# Designing a minibinder for a Kazal-like domain

The target is a Kazal-like domain-containing protein from Drosophilinae.

Target sequence: MKAFLPLCVIFALAFSQVSANCSADCPDTEEVIWALDDSCLVFRNKCYFDKAHCYRDEPLTITTKAECQNFCRFKCQFIYDPVVGTYKGESMTFGNKCEMETYNCFTGETYV

Starting binder sequence: NEIKKEIKEIIKAIIEEIKDLMEEAMFEIQELIEELEEEEDEEKEEEIEELEEIYDELRSIGYALTDIERLLN

Predicted starting complex, target first:
């Protein structure tokens, strides 16, 4: 009984404690995380997932690919601000970051 | 007053309406692509590729519209 409270606090803190992970240097390892708020986002690994929380008030909810992809609905501004993403040695140029994230959601590929 | 300024504001409003319609069309295209991908049929793959091309062309038109808006500022 007495050890259960610290465990619940640890789980809750793990979801909300992301400020130390705002570093720009994430590894290339592919341990894909599908996460959902109003829209589906896919992350190459936990490091990228944690970085996404640096600027959010609420944590993203980890879910399955199948559930998440029902919500790949990004409204992207019509602004040409190109980004080059790489994935498994392939490079693609996207019209902006939002469009890269949309492509990633629909394909399951994690260009970064 | 500034008739030229009023004309520019009318053009900007029209461009924003066009952008809104294009976003709705692009959303419908994405919904169709998702539906076709669930079938995993080789004949549907060709249809998906055509829809992706239309999506990309609408996006390019959107970029051009944004450029026009910037010229009106």
């Amino acid at each position: 009984m007495k050890a259960f409270l610290p465990l619940c606090v640890i789980f809750a803190l793990a979801f909300s404690q992301v400020s130390a992970n705002c570093s720009a240097d994430c590894p290339d390892t592919e341990e894909v995380i599908w996460a959902l708020d109003d829209s589906c986002l896919v992350f190459r690994n936990k490091c990228y997932f944690d970085k996404a929380h640096c600027y959010r008030d609420e944590p993203l909810t980890i879910t399955t690919k199948a559930e998440c992809q029902n919500f790949c609905r990004f409204k992207c501004q019509f602004i040409y601000d190109p980004v080059v993403g790489t994935y498994k040695g392939e490079s693609m140029t996207f019209g902006n970051k939002c469009e890269m994230e949309t492509y990633n959601c629909f394909t399951g590929e994690t260009y970064v | 007053n500034e008739i030229k300024k009023e004309i520019k504001e009318i053009i900007k409003a029209i461009i924003e309406e066009i952008k809104d319609l294009m976003e709705e069309a692009m959303f419908e295209i994405q919904e169709l692509i998702e539906e076709l991908e669930e079938e995993e049929d080789e004949e549907k793959e060709e249809e998906i590729e055509e829809l992706e091309e239309i999506y990309d062309e609408l996006r390019s038109i959107g970029y051009a519209l944004t450029d026009i808006e910037r010229l009106l500022n």

Every structure and binding outcome here is computed rather than measured.

## Around target Phe78 and Glu99

Trial 1. Binder Gly62, on helix 2, only grazes target Phe78. If G62L were the only difference from the parent (the best design so far), would binding remain the same?

Prediction: No, it is expected to decrease, so the starting design stays. The variant cannot be placed reliably on the target, perhaps because there is little room for a side chain here.

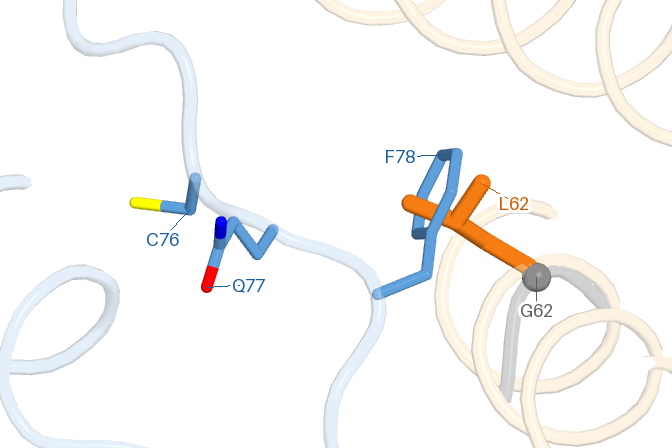
G62L laid onto the parent's pose near target Cys76, Gln77 and Phe78, with the old residue gray, the new orange and the target's blue. Only one of the repeated predictions is pictured each time, with dashes for its possible hydrogen bonds; only those that persist from model to model count as bonds in the text.

Trial 2. Binder Met22, on helix 1, rests against target Phe78, while Arg59, on helix 2, forms a salt bridge with target Glu99. Is M22L with R59K likely to hurt the interaction?

Prediction: No, it should help, and both substitutions are kept. Leu22 and Lys59 preserve the hydrophobic contact and the charge pair, while binder Glu34 leaves target Phe106. These contacts do not explain the gain.

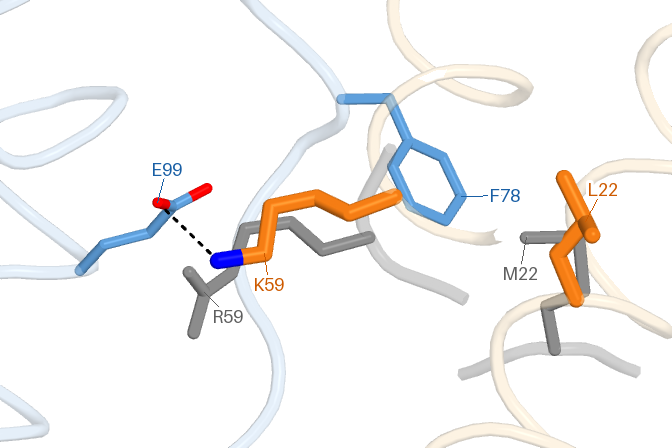
M22L and R59K with target Phe78 and Glu99.

Trial 3. Binder Leu22 touches target Phe78, and binder Phe27 touches target Phe74. Does a variant with L22W and F27M bind more tightly than the parent?

Prediction: No, modelled binding is far weaker, and the pair is dropped. No dependable complex emerges. Bulky tryptophan may crowd a spot that accepts methionine and leucine, though F27M could contribute.

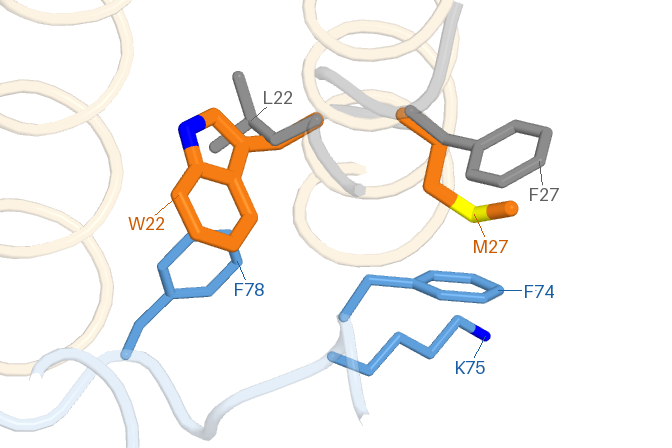
L22W and F27M laid onto the parent's pose near target Phe74, Lys75 and Phe78.

Trial 4. Binder Lys59 pairs with target Glu99, and binder Gly62 skims target Phe78. With K59R and G62A as the only differences, would binding remain the same?

Prediction: No, it should fall sharply, so the parent stays. The binder's placement becomes uncertain. Since the starting design accommodates Arg59 but not Leu62, crowding at position 62 is a plausible cause.

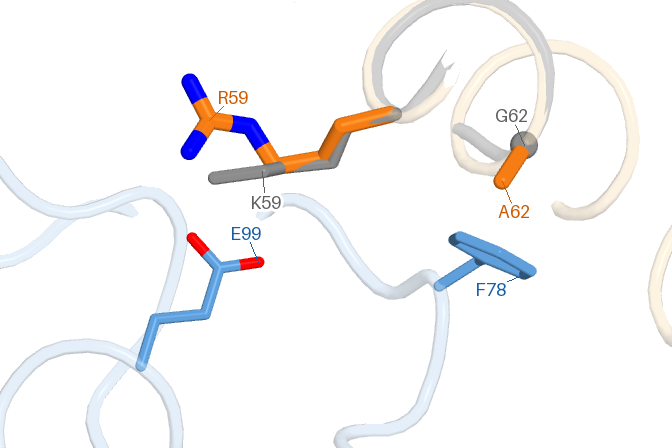
K59R and G62A laid onto the parent's pose near target Phe78 and Glu99.

## Helix 1 and its neighbours on helix 2

Trial 5. Binder Glu23 lies against target Phe78, while binder Glu24 has no consistent partner. Is E23S with E24Y likely to hurt the interaction?

Prediction: No, it should help, and this becomes the parent. Ser23 meets target Lys75, and Tyr24 covers target Phe74 and Lys75. Binder Asp20 gains a salt bridge to that lysine, and binder Phe27 and Glu31 reach target Phe106. An aromatic ring probably suits the target's phenyl ring and lysine stem better than a carboxylate does, but neither substitution is tested alone.

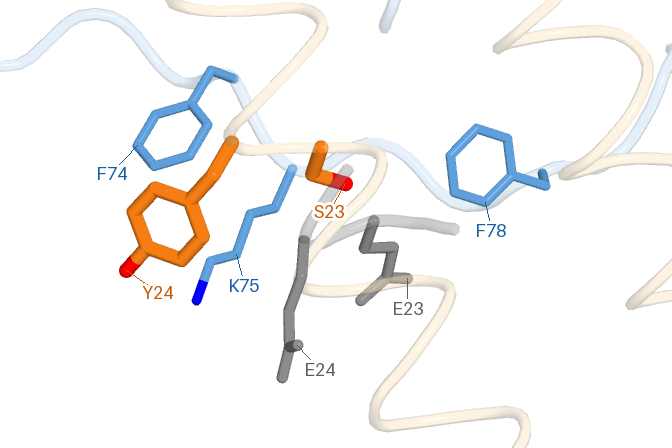
E23S and E24Y with target Phe74, Lys75 and Phe78.

Trial 6. Binder Lys19 leans on target Phe78. Does the K19Q variant bind more tightly than the parent?

Prediction: No, computed binding is essentially unchanged, and Lys19 stays. Glutamine makes the same contact, suggesting that the charge matters little here.

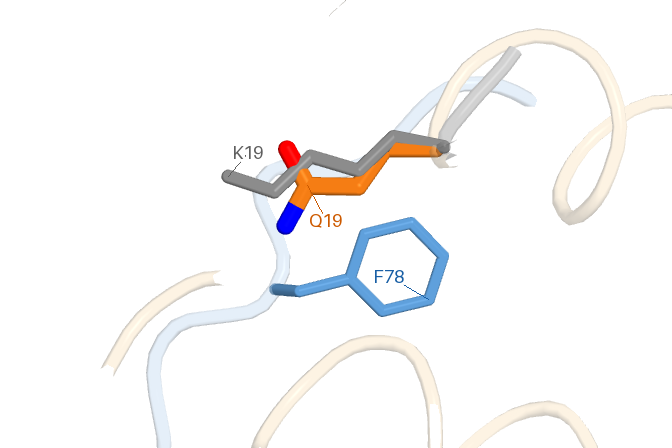
K19Q with target Phe78.

Trial 7. Binder Tyr24 covers target Phe74 and Lys75. Binder Tyr63 nestles against target Phe78, Ile79 and Tyr80 and hydrogen-bonds to target Glu99. With Y24I and Y63V, would binding remain the same?

Prediction: No, a large decrease is expected, so both tyrosines stay. No reliable binding arrangement appears. The smaller, branched side chains probably cannot replace the rings, and valine cannot supply the hydrogen bond.

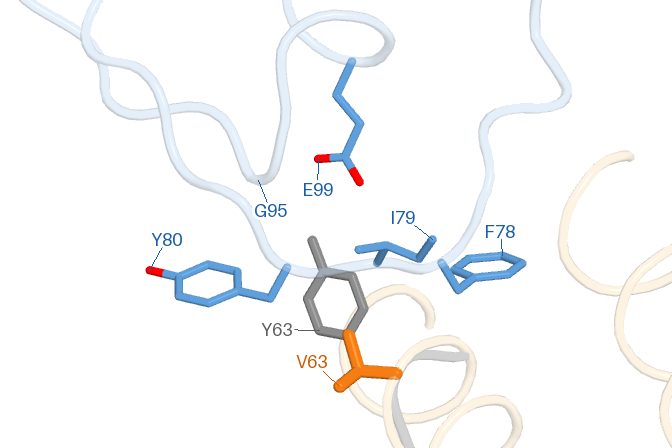
Y63V laid onto the parent's pose near target Phe78, Ile79, Tyr80 and Glu99.

Trial 8. Binder Glu34 now sits against target Thr107. Is E34D likely to hurt the interaction?

Prediction: Yes, it is expected to, and Glu34 stays. Asp34 only brushes target Phe106, and binder Gln30 and Glu31 lose contact with that ring. The charge is unchanged, so shorter reach may be responsible.

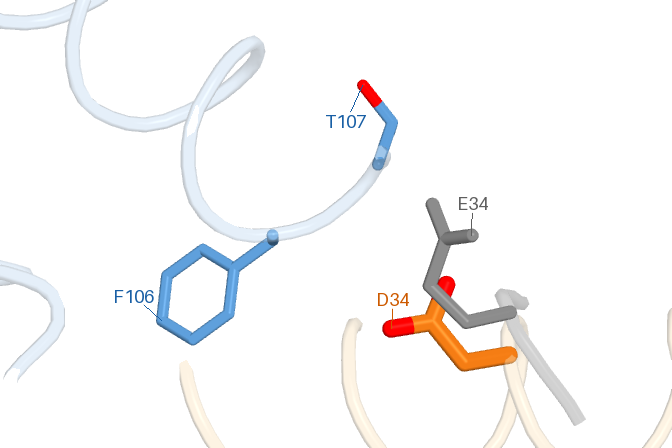
E34D with target Phe106 and Thr107.

Trial 9. Binder Phe27 spans target Phe74 and Phe106, while binder Gly62 grazes target Phe78. Does a variant with F27I and G62A bind more tightly?

Prediction: No, modelled binding is much weaker, and the pair is dropped. The complex is too uncertain to read contacts from. Crowding at position 62 again fits, although branched isoleucine may also sit poorly.

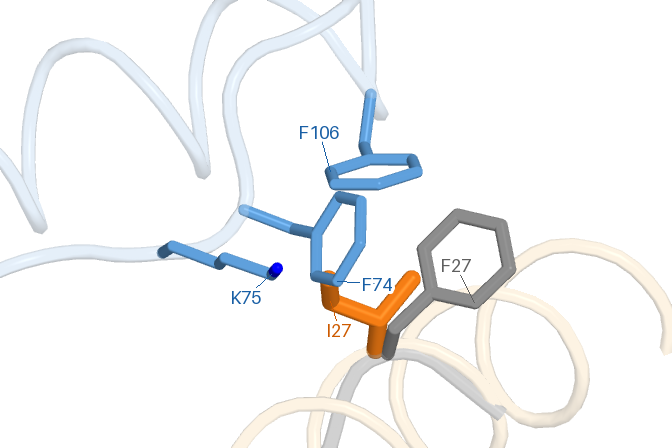
F27I laid onto the parent's pose near target Phe74, Lys75 and Phe106.

Trial 10. Binder Gln30 touches target Phe106, and binder Tyr63 adds a hydrogen bond with target Glu99 to its ring contacts. With Q30A and Y63F, would binding remain the same?

Prediction: No, it should drop steeply, and the parent stays. The binder finds no convincing position. Phenylalanine retains the ring, so the missing hydroxyl may matter, but so may the shortened residue 30.

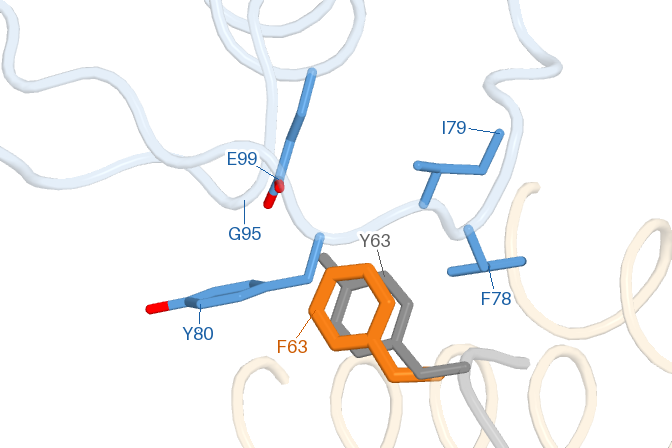
Y63F with target Phe78, Ile79, Tyr80 and Glu99.

Trial 11. Binder Phe27 contacts target Phe74 and Phe106, and binder Glu34 contacts target Thr107. Is F27M with E34Y likely to hurt the interaction?

Prediction: Yes, binding should weaken, so neither is kept. Tyr34 reaches target Phe106 and Thr107, but Met27 retains only target Phe74. The added ring may not compensate for losing the span across two phenylalanines.

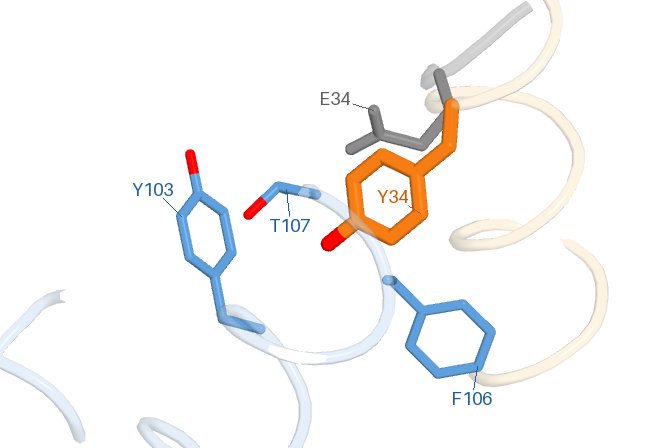
E34Y with target Tyr103, Phe106 and Thr107.

Trial 12. Binder Asp20 pairs with target Lys75, and binder Tyr24 covers that lysine and target Phe74. Does a variant with D20G and Y24Q bind more tightly?

Prediction: No, computed binding is far weaker, and the parent stays. Neither new residue holds a lasting contact. Binder Glu31 and Glu34 also lose theirs, although binder Thr66 settles against target Phe78. Removing both a salt bridge and a ring probably loosens helix 1.

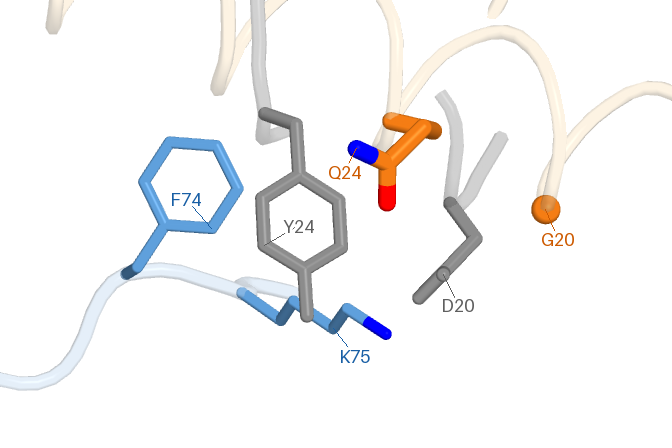
D20G and Y24Q with target Phe74 and Lys75.

Trial 13. Binder Ser23 touches target Lys75, and binder Lys59 pairs with target Glu99. With S23G and K59R, would binding remain the same?

Prediction: No, it is expected to fall greatly, and both are discarded. No trustworthy complex results. Glycine may destabilize the helix, or arginine may fit less well than lysine.

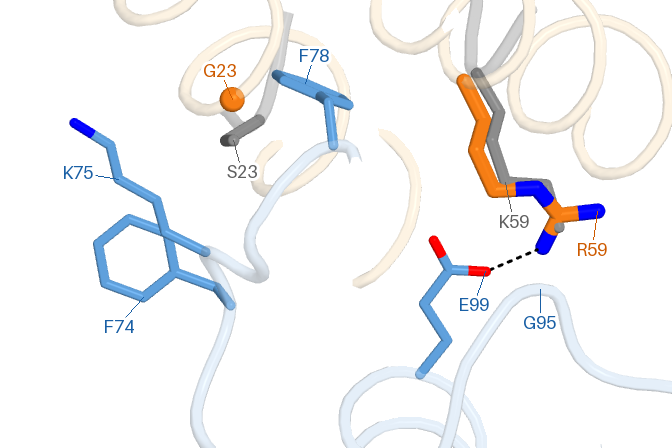
S23G and K59R with target Phe74, Lys75, Phe78 and Glu99.

Trial 14. Binder Tyr24 lies on target Phe74 and Lys75, and binder Tyr63 engages target Phe78, Ile79, Tyr80 and Glu99. Is Y24W with Y63I likely to hurt the interaction?

Prediction: Yes, it should hurt badly, so the parent stays. The binder's position is unresolved, as with the other replacements of Tyr63. That pattern suggests this tyrosine matters, though each case includes a second substitution.

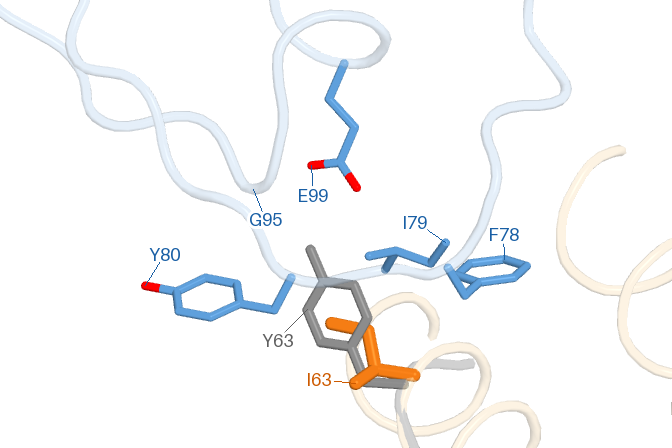
Y63I laid onto the parent's pose near target Phe78, Ile79, Tyr80 and Glu99.

Trial 15. Binder Phe27 rests against target Phe74 and Phe106. Does the F27K variant bind more tightly than the parent?

Prediction: Yes, modelled binding is much tighter, and Lys27 is carried forward. It touches the same two rings, so the contacts alone do not explain the gain. Lysine may lay its hydrocarbon stem against them while adding a cation–π attraction, which phenylalanine, methionine and isoleucine cannot offer to these rings.

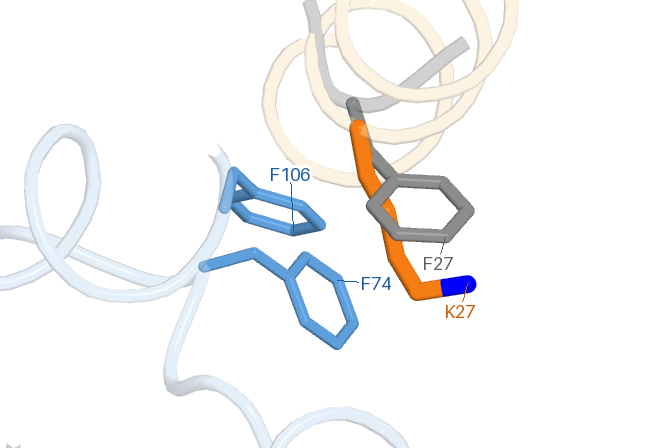
F27K with target Phe74 and Phe106.

## Helix 2 beside target Ile79 and Glu99

Trial 16. Binder Arg70 just brushes target Ile79. If R70Y were the only difference from the parent, would binding remain the same?

Prediction: No, it should decrease sharply, and Arg70 stays. The variant has no well-defined placement, a result that the faint original contact does not explain.

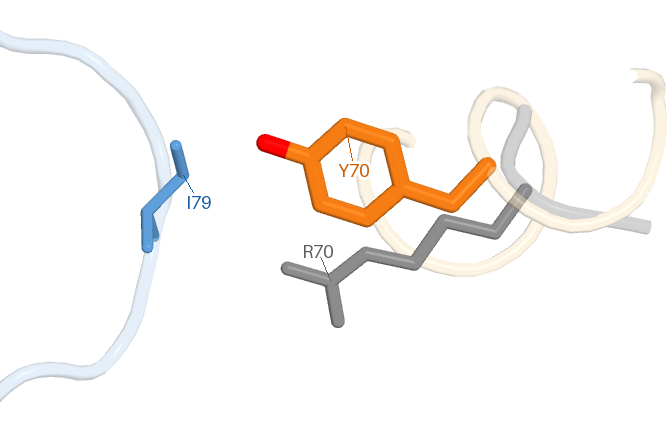
R70Y laid onto the parent's pose near target Ile79.

Trial 17. Binder Lys59 forms a salt bridge with target Glu99. Is K59S likely to hurt the interaction?

Prediction: Yes, a large loss is expected, so Lys59 stays. Ser59 offers that glutamate only a hydrogen bond, and binder Leu22 leaves target Phe78. Binder Gln30 meets target Tyr103, binder Glu34 pairs with target Lys65, and binder Glu37 approaches the like-charged target Glu109. Losing the charge pair may let the binder shift.

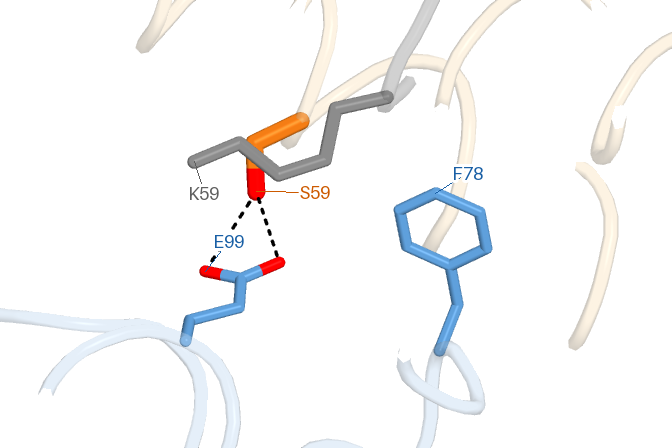
K59S with target Phe78 and Glu99.

## The whole interface

The best design carries M22L, E23S, E24Y, F27K and R59K, and is predicted to bind far better than the start, in a confidently modelled complex.

Final binder sequence: NEIKKEIKEIIKAIIEEIKDLLSYAMKEIQELIEELEEEEDEEKEEEIEELEEIYDELKSIGYALTDIERLLN

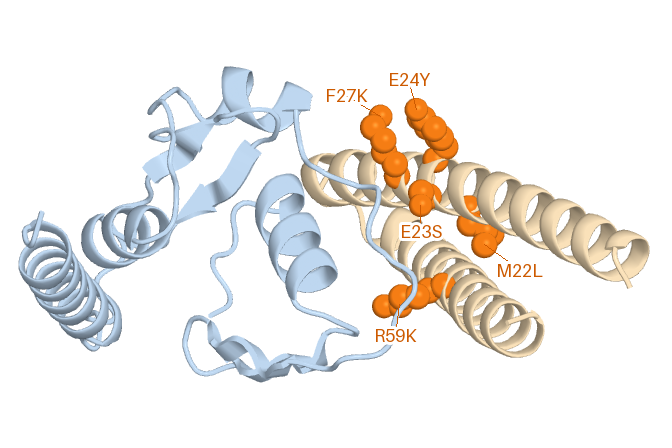
The final complex, with the target pale blue, the binder pale orange and side chains that differ from the start as orange spheres.

On binder helix 1, the predictions favor Leu22 and Met26 against target Phe78, with lysine or glutamine at 19. Around target Phe74 and Lys75, they favor acidic Asp20, small Ser23 and aromatic Tyr24 together. Binder Lys27, the clearest single gain, spans target Phe74 and Phe106, while long polar side chains at 30, 31 and 34 cover target Phe106 and Thr107.

On binder helix 2, they favor Lys59 and Tyr63 facing target Glu99, with the tyrosine ring against target Phe78, Ile79 and Tyr80. Binder Thr66 hydrogen-bonds to the backbone of target Phe78. The predictions argue against enlarging binder Gly62, shortening Glu34, or placing serine at 59 or tyrosine at 70. From paired substitutions only, they also discourage tryptophan at 22 and replacing Tyr24 or Tyr63.